Designing a minibinder against a phage replisome organizer

The target is a phage replisome organizer from Bacillota.

Target sequence: MSNKKYYFMKIKDDFLDRDDIKWLMSEPDGPQYVCLYLALCIRSLRHEGKLIQQVGNDEIPYDVHGLSRLTGMPPSVVEAGMHRLIRAQLVEILPPTEAMMTGAFYISHYESMVGSETDSAIRMRKMRQNRQAATRMQKMRSRKKEALPPGNAVKNT

Starting binder sequence: DDDDEKKKDVKQLAKILIKIFKQFLKNNPNEDDWPEFLKLIPWLVKVLGDFYKENFGEDEEDKEKLEEFEKELFKELLEIMEEKRKQ

Every structure and every change in binding described here is computed by a model, and none has been measured.

Round 1. Q: The binder's I20, in its first helix, rests against target residues L16, P31, V34 and C35. What does I20L do? A: The variant comes out ahead in the prediction and becomes the baseline. L20 lies against the target's M25 and V34, and the binder settles into a different position, with its W43 now reaching target Q32. Leucine is as large and oily as isoleucine but branches farther from the backbone, which may suit this hydrophobic patch better.

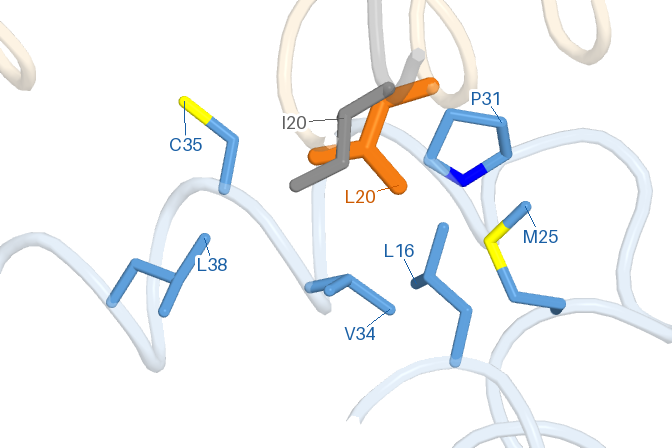
I20L near target L16, M25, P31, V34 and C35, with the old side chain in gray, the new one in orange and target residues in blue. In every panel, a dashed line is a polar contact in that particular model; the text follows the consensus of the predictions, so the two can differ.

Round 2. Q: L13, also in the binder's first helix, leans on the target's I11. How does L13E fare? A: It is much less likely to bind, by the model, and the baseline stays. The binder can no longer be placed with confidence, so there are no new contacts to trust. A carboxylate probably pays heavily for giving up water beside a nonpolar side chain.

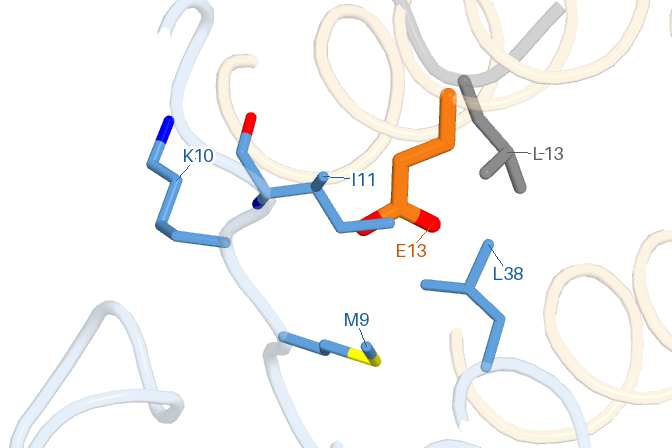
L13E, overlaid on the baseline's pose, with target M9, K10, I11 and L38.

Round 3. Q: The binder's L20 touches target M25 and V34. What happens with the aromatic replacement L20F? A: It is predicted to diminish binding sharply, so leucine remains. F20 reaches target L16, M25, P31, V34 and C35, but the binder moves, its I16 leaving target L16 and its Q23 leaving target M25. The ring may be too bulky for a site that accepts isoleucine and prefers leucine, gaining contacts at its neighbors' expense.

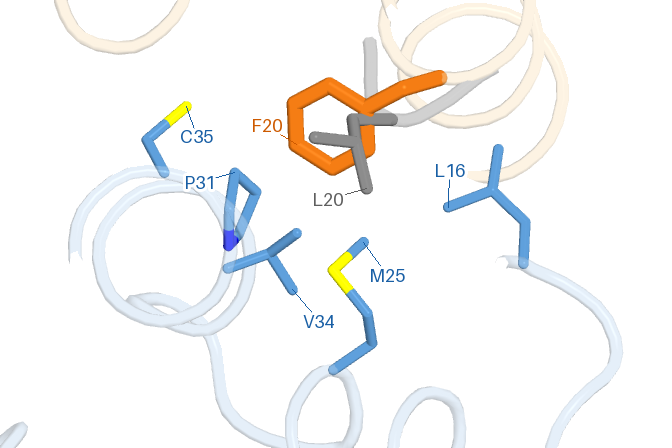
L20F among target L16, M25, P31, V34 and C35, with the earlier binder overlaid on the new pose.

Round 4. Q: In the binder's second helix, D50 forms a salt bridge with the target's R43. What follows from D50Y? A: The replacement is computed to be highly unfavorable and is dropped. Y50 lies against target R43 and T71, while the binder's K46 loses its contact with T71. An uncharged ring cannot pair with arginine as aspartate does, and its packing apparently fails to make up for the lost salt bridge.

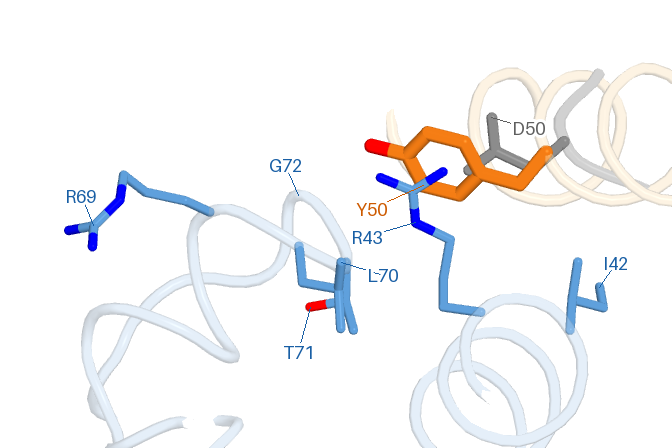
D50Y with nearby target residues including I42, R43, L70 and T71.

Round 5. Q: F24, in the binder's first helix, covers target P31 and Q32. Where does F24L leave the design? A: It comes out far behind in the prediction, and F24 is retained. The model finds no reliable arrangement for the complex. Aromatic rings often stack well on proline, and leucine, though still hydrophobic, may lack the flat face and reach needed here.

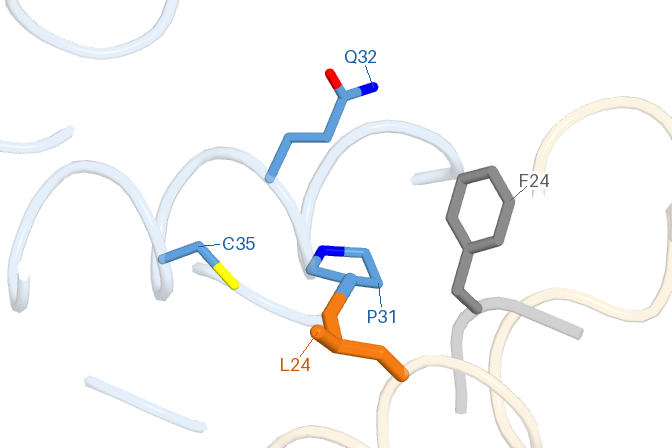
F24L beside target P31, Q32 and C35.

Round 6. Q: The binder's L17, in the first helix, only grazes target L38. What is the effect of L17F? A: By the model, this variant is much less likely to bind, and the baseline is unchanged. F17 meets the target's C35 and the binder shifts, separating its L13 from target I11 and its Q12 from target D13. Light contact need not mean spare room, and a rigid ring may fit poorly where leucine sits.

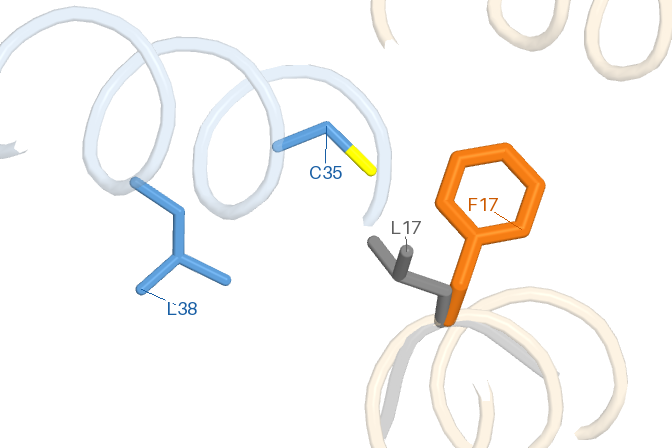
L17F next to target C35 and L38.

Round 7. Q: I16, in the binder's first helix, nestles against target I11, F15 and L16. What does the model make of I16W? A: A large loss of binding is predicted, so isoleucine stays. No dependable pose emerges. Tryptophan is far larger than isoleucine and probably overfills this hydrophobic site, keeping the helix from seating.

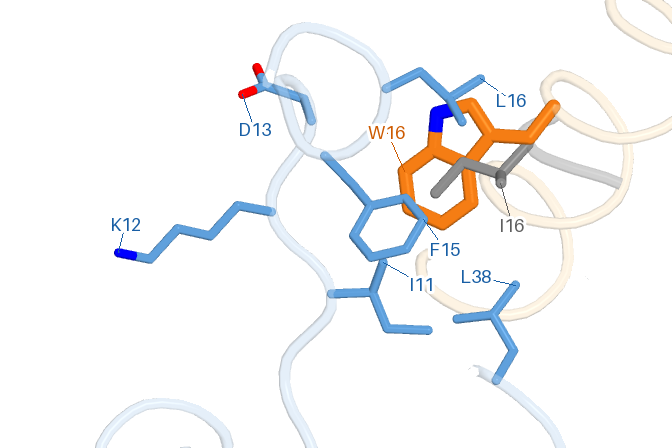
I16W, overlaid on the baseline's pose, with target residues including I11, F15, L16 and L38.

Round 8. Q: The binder's Q12, in the first helix, sits against the target's D13. How does Q12F compare? A: It falls behind in the prediction and is set aside. F12 only brushes target I11, and as the binder repositions, its L13 loses I11 and its W43 loses target Q32. This edge of the interface offers a charged side chain and the backbone of a loop, which likely suit a polar amide better than a hydrophobic group.

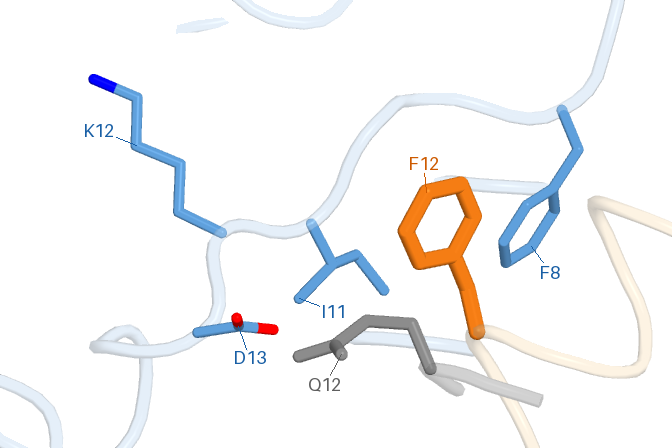
Q12F near target F8, I11, K12 and D13.

Round 9. Q: D2, at the start of the binder's first helix, has no consistent contact with the target in the baseline. What comes of D2I? A: Predicted binding is about the same, and the baseline keeps D2. I2 finds no lasting partner either. The pose moves and some contacts are traded elsewhere, but a hydrophobic side chain presumably has little to offer without a surface to rest on.

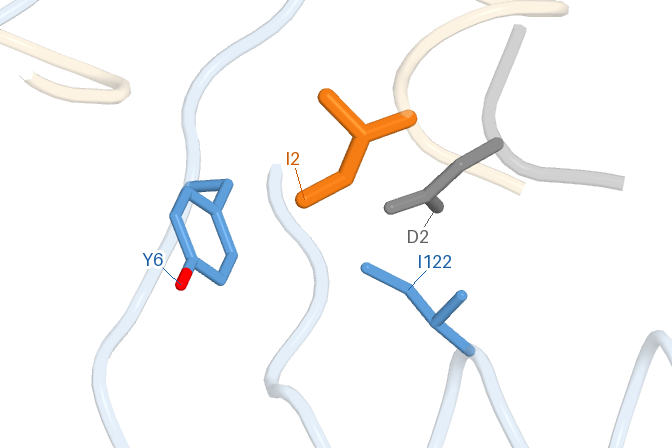
D2I with target Y6 and I122, the earlier binder overlaid on the new pose.

Round 10. Q: F51, in the binder's second helix, lies against target M9, I11 and I42. What does F51V bring? A: The change is computed to be unfavorable and is not carried forward. V51 touches the target's L45 instead, and the binder shifts. Valine is probably too short to span the hydrophobic surface that the ring covers between the target's loop and helix.

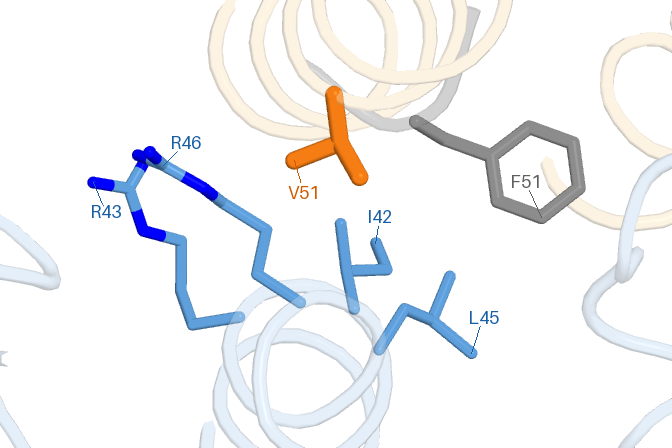
F51V near target I42, R43, L45 and R46, with the earlier binder overlaid on the new pose.

Round 11. Q: The binder's L40, in the second helix, makes only faint contact with target Q32. What happens with L40F? A: The replacement is predicted to boost binding, and it joins I20L in the baseline. F40 rests on target P31, Q32 and C35, and the binder's L20 gains contact with C35 too, although its N27 loses a hydrogen bond to the backbone of target E27. The ring seems to fill space that leucine leaves open, without forcing the binder to move.

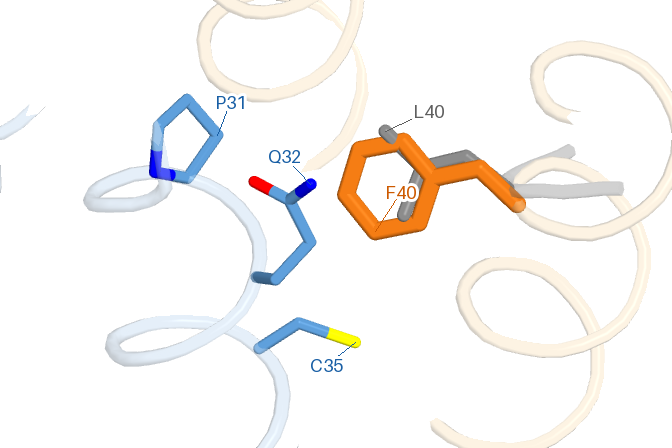
L40F beside target P31, Q32 and C35.

Round 12. Q: W43, in the binder's second helix, touches target Q32, M73 and P74 and hydrogen bonds to the backbone of G72. How does W43T turn out? A: It comes out roughly level in the prediction, and W43 stays in the baseline. T43 sits against target G72 and M73. The binder readjusts, with its F37 gaining target P31 and C35 while its F40 loses P31. Such exchanges may offset the missing indole, so even a well-connected residue can be replaceable.

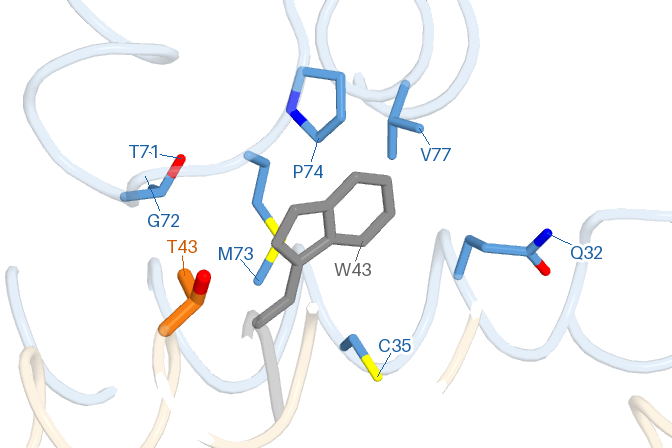
W43T with target residues including Q32, G72, M73 and P74.

Round 13. Q: K19, in the binder's first helix, lies along the target's L16. What is the result of reversing its charge with K19E? A: The variant is far less likely to bind, by the model, and is discarded. E19 still touches L16, but the pose changes, with the binder's F40 leaving target P31 and its W43 leaving target Q32 and P74. The local contact does not explain so large an effect. One possibility is repulsion from the acidic residues that flank L16 in the target's sequence.

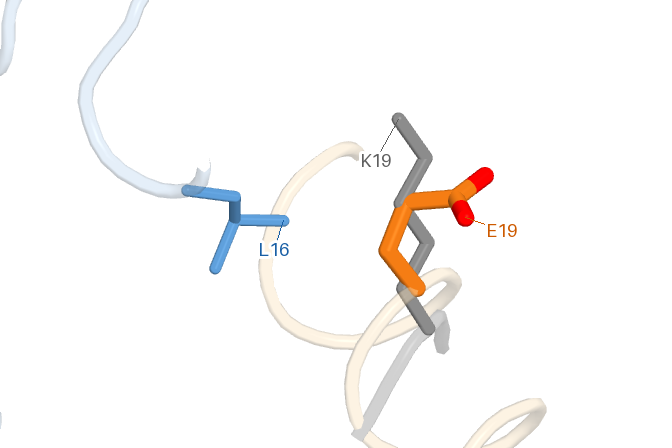
K19E next to target L16.

Round 14. Q: The binder's D2 still has no regular partner on the target. What does D2M do? A: It is predicted to diminish binding, so aspartate is kept. M2 makes no steady contact, yet the binder moves, its F40 losing target P31 and its W43 losing target Q32 and M73. Since isoleucine here was neutral on the earlier baseline, loss of charge is not an obvious cause, and the contacts at this position offer no explanation.

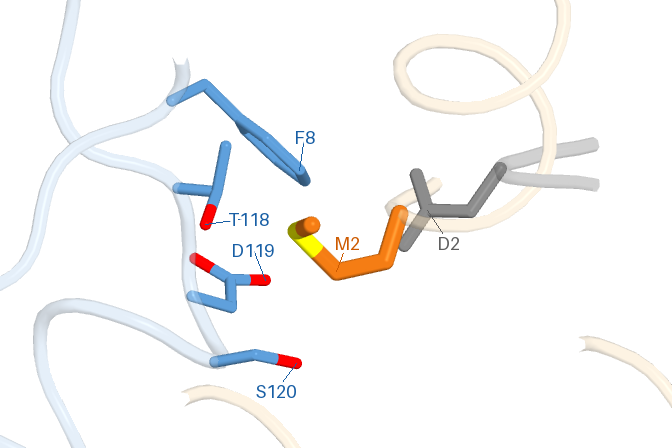
D2M with target F8, T118, D119 and S120.

Round 15. Q: D9, in the binder's first helix, holds no stable contact with the target in the current baseline. How does D9H fare? A: The replacement is computed to be strongly unfavorable, and the baseline stands. H9 rests on target F8 and hydrogen bonds to the backbone of target M9. Meanwhile the binder shifts, taking its F40 off target P31 and Q32 and its W43 off Q32. The new attachment may draw the binder away from more valuable packing.

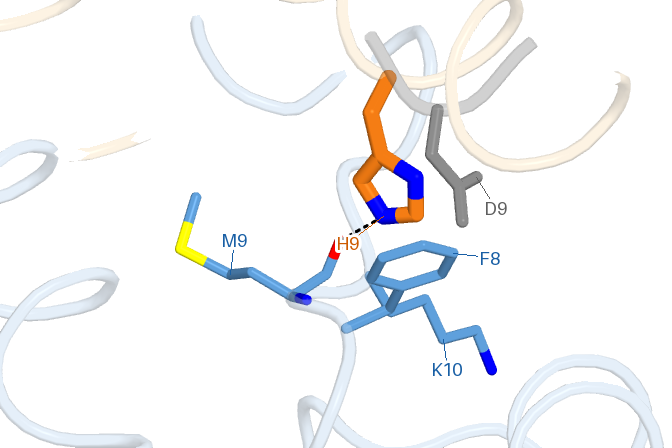
D9H near target F8, M9 and K10, with the earlier binder overlaid on the new pose.

Round 16. Q: The binder's Q12 now hydrogen bonds to the backbone of target I11 and K12, as well as touching D13. Where does Q12L lead? A: It ends up far behind in the prediction, and glutamine remains. L12 touches the same target residues, but its side chain cannot form hydrogen bonds, and the pose shifts. Together with Q12F, this suggests that the target's loop needs a polar partner here.

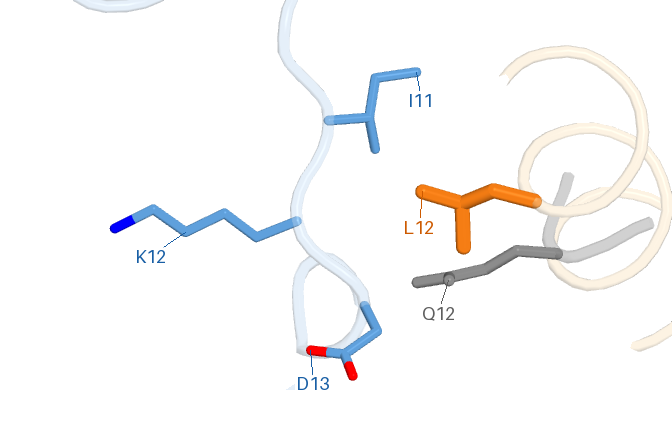
Q12L beside target I11, K12 and D13.

Round 17. Q: The binder's L17 is just within reach of target L38. What follows from L17H? A: The model rates binding as much less likely, and leucine is retained. H17 packs against L38, but the binder's Q12 loses its hydrogen bond to the backbone of target I11, its N55 loses one to the backbone of target M9, and its L44 leaves target C35. As with L17F, a ring seems to disturb the surrounding fit, and histidine also brings polarity to an oily spot.

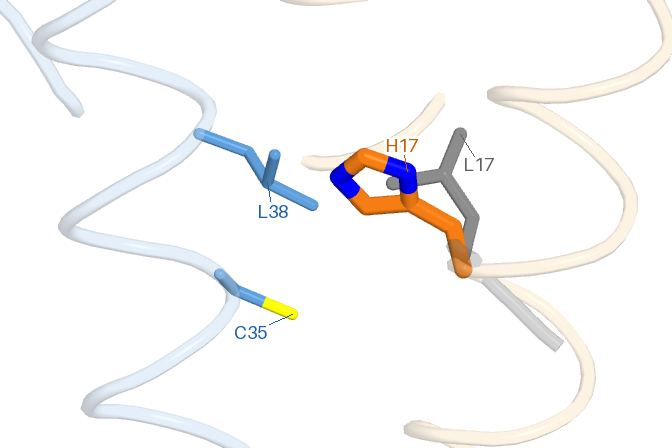
L17H near target C35 and L38, with the earlier binder overlaid on the new pose.

The best design overall is the baseline from round 11, carrying I20L/L40F. It comes out far ahead of the starting binder in the prediction, and its interface is modelled with confidence.

Final binder sequence: DDDDEKKKDVKQLAKILIKLFKQFLKNNPNEDDWPEFLKFIPWLVKVLGDFYKENFGEDEEDKEKLEEFEKELFKELLEIMEEKRKQ

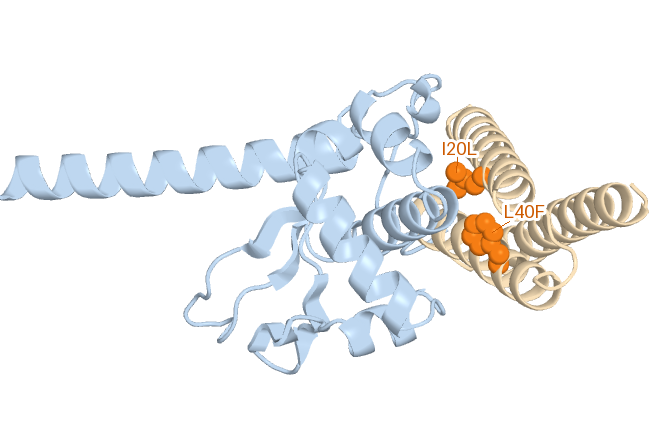
The whole final complex, with the target in pale blue, the binder in pale orange and the side chains that differ from the start as orange spheres.

Against this target, the predictions favor a closely fitted hydrophobic face built from two helices. On the binder's first helix, L13 and I16 cover target I11, F15 and L16, and L20 meets target M25, P31, V34 and C35. Medium-sized aliphatic side chains suit these positions and the adjacent position 17. Aromatic rings are favored at binder positions 24 and 40, over target P31 and Q32, and at 51, against target M9, I11 and I42.

Around that core, the predictions favor a hydrogen-bonding glutamine at binder position 12 for the backbone of target I11 and K12, an acidic residue at 50 for target R43, and lysine over glutamate at 19. The binder's E54 and N55 also reach target R46 and the M9 backbone, though neither was varied. Position 43 tolerates threonine as well as tryptophan, and position 2 gains nothing from the hydrophobic residues tried.

The model disfavors charge at binder position 13, rings at 9, 16, 17 and 20, smaller side chains at 24 and 51, and hydrophobic replacements at 12 and 50. Added contacts are favored where they fill a gap and leave the neighboring packing in place.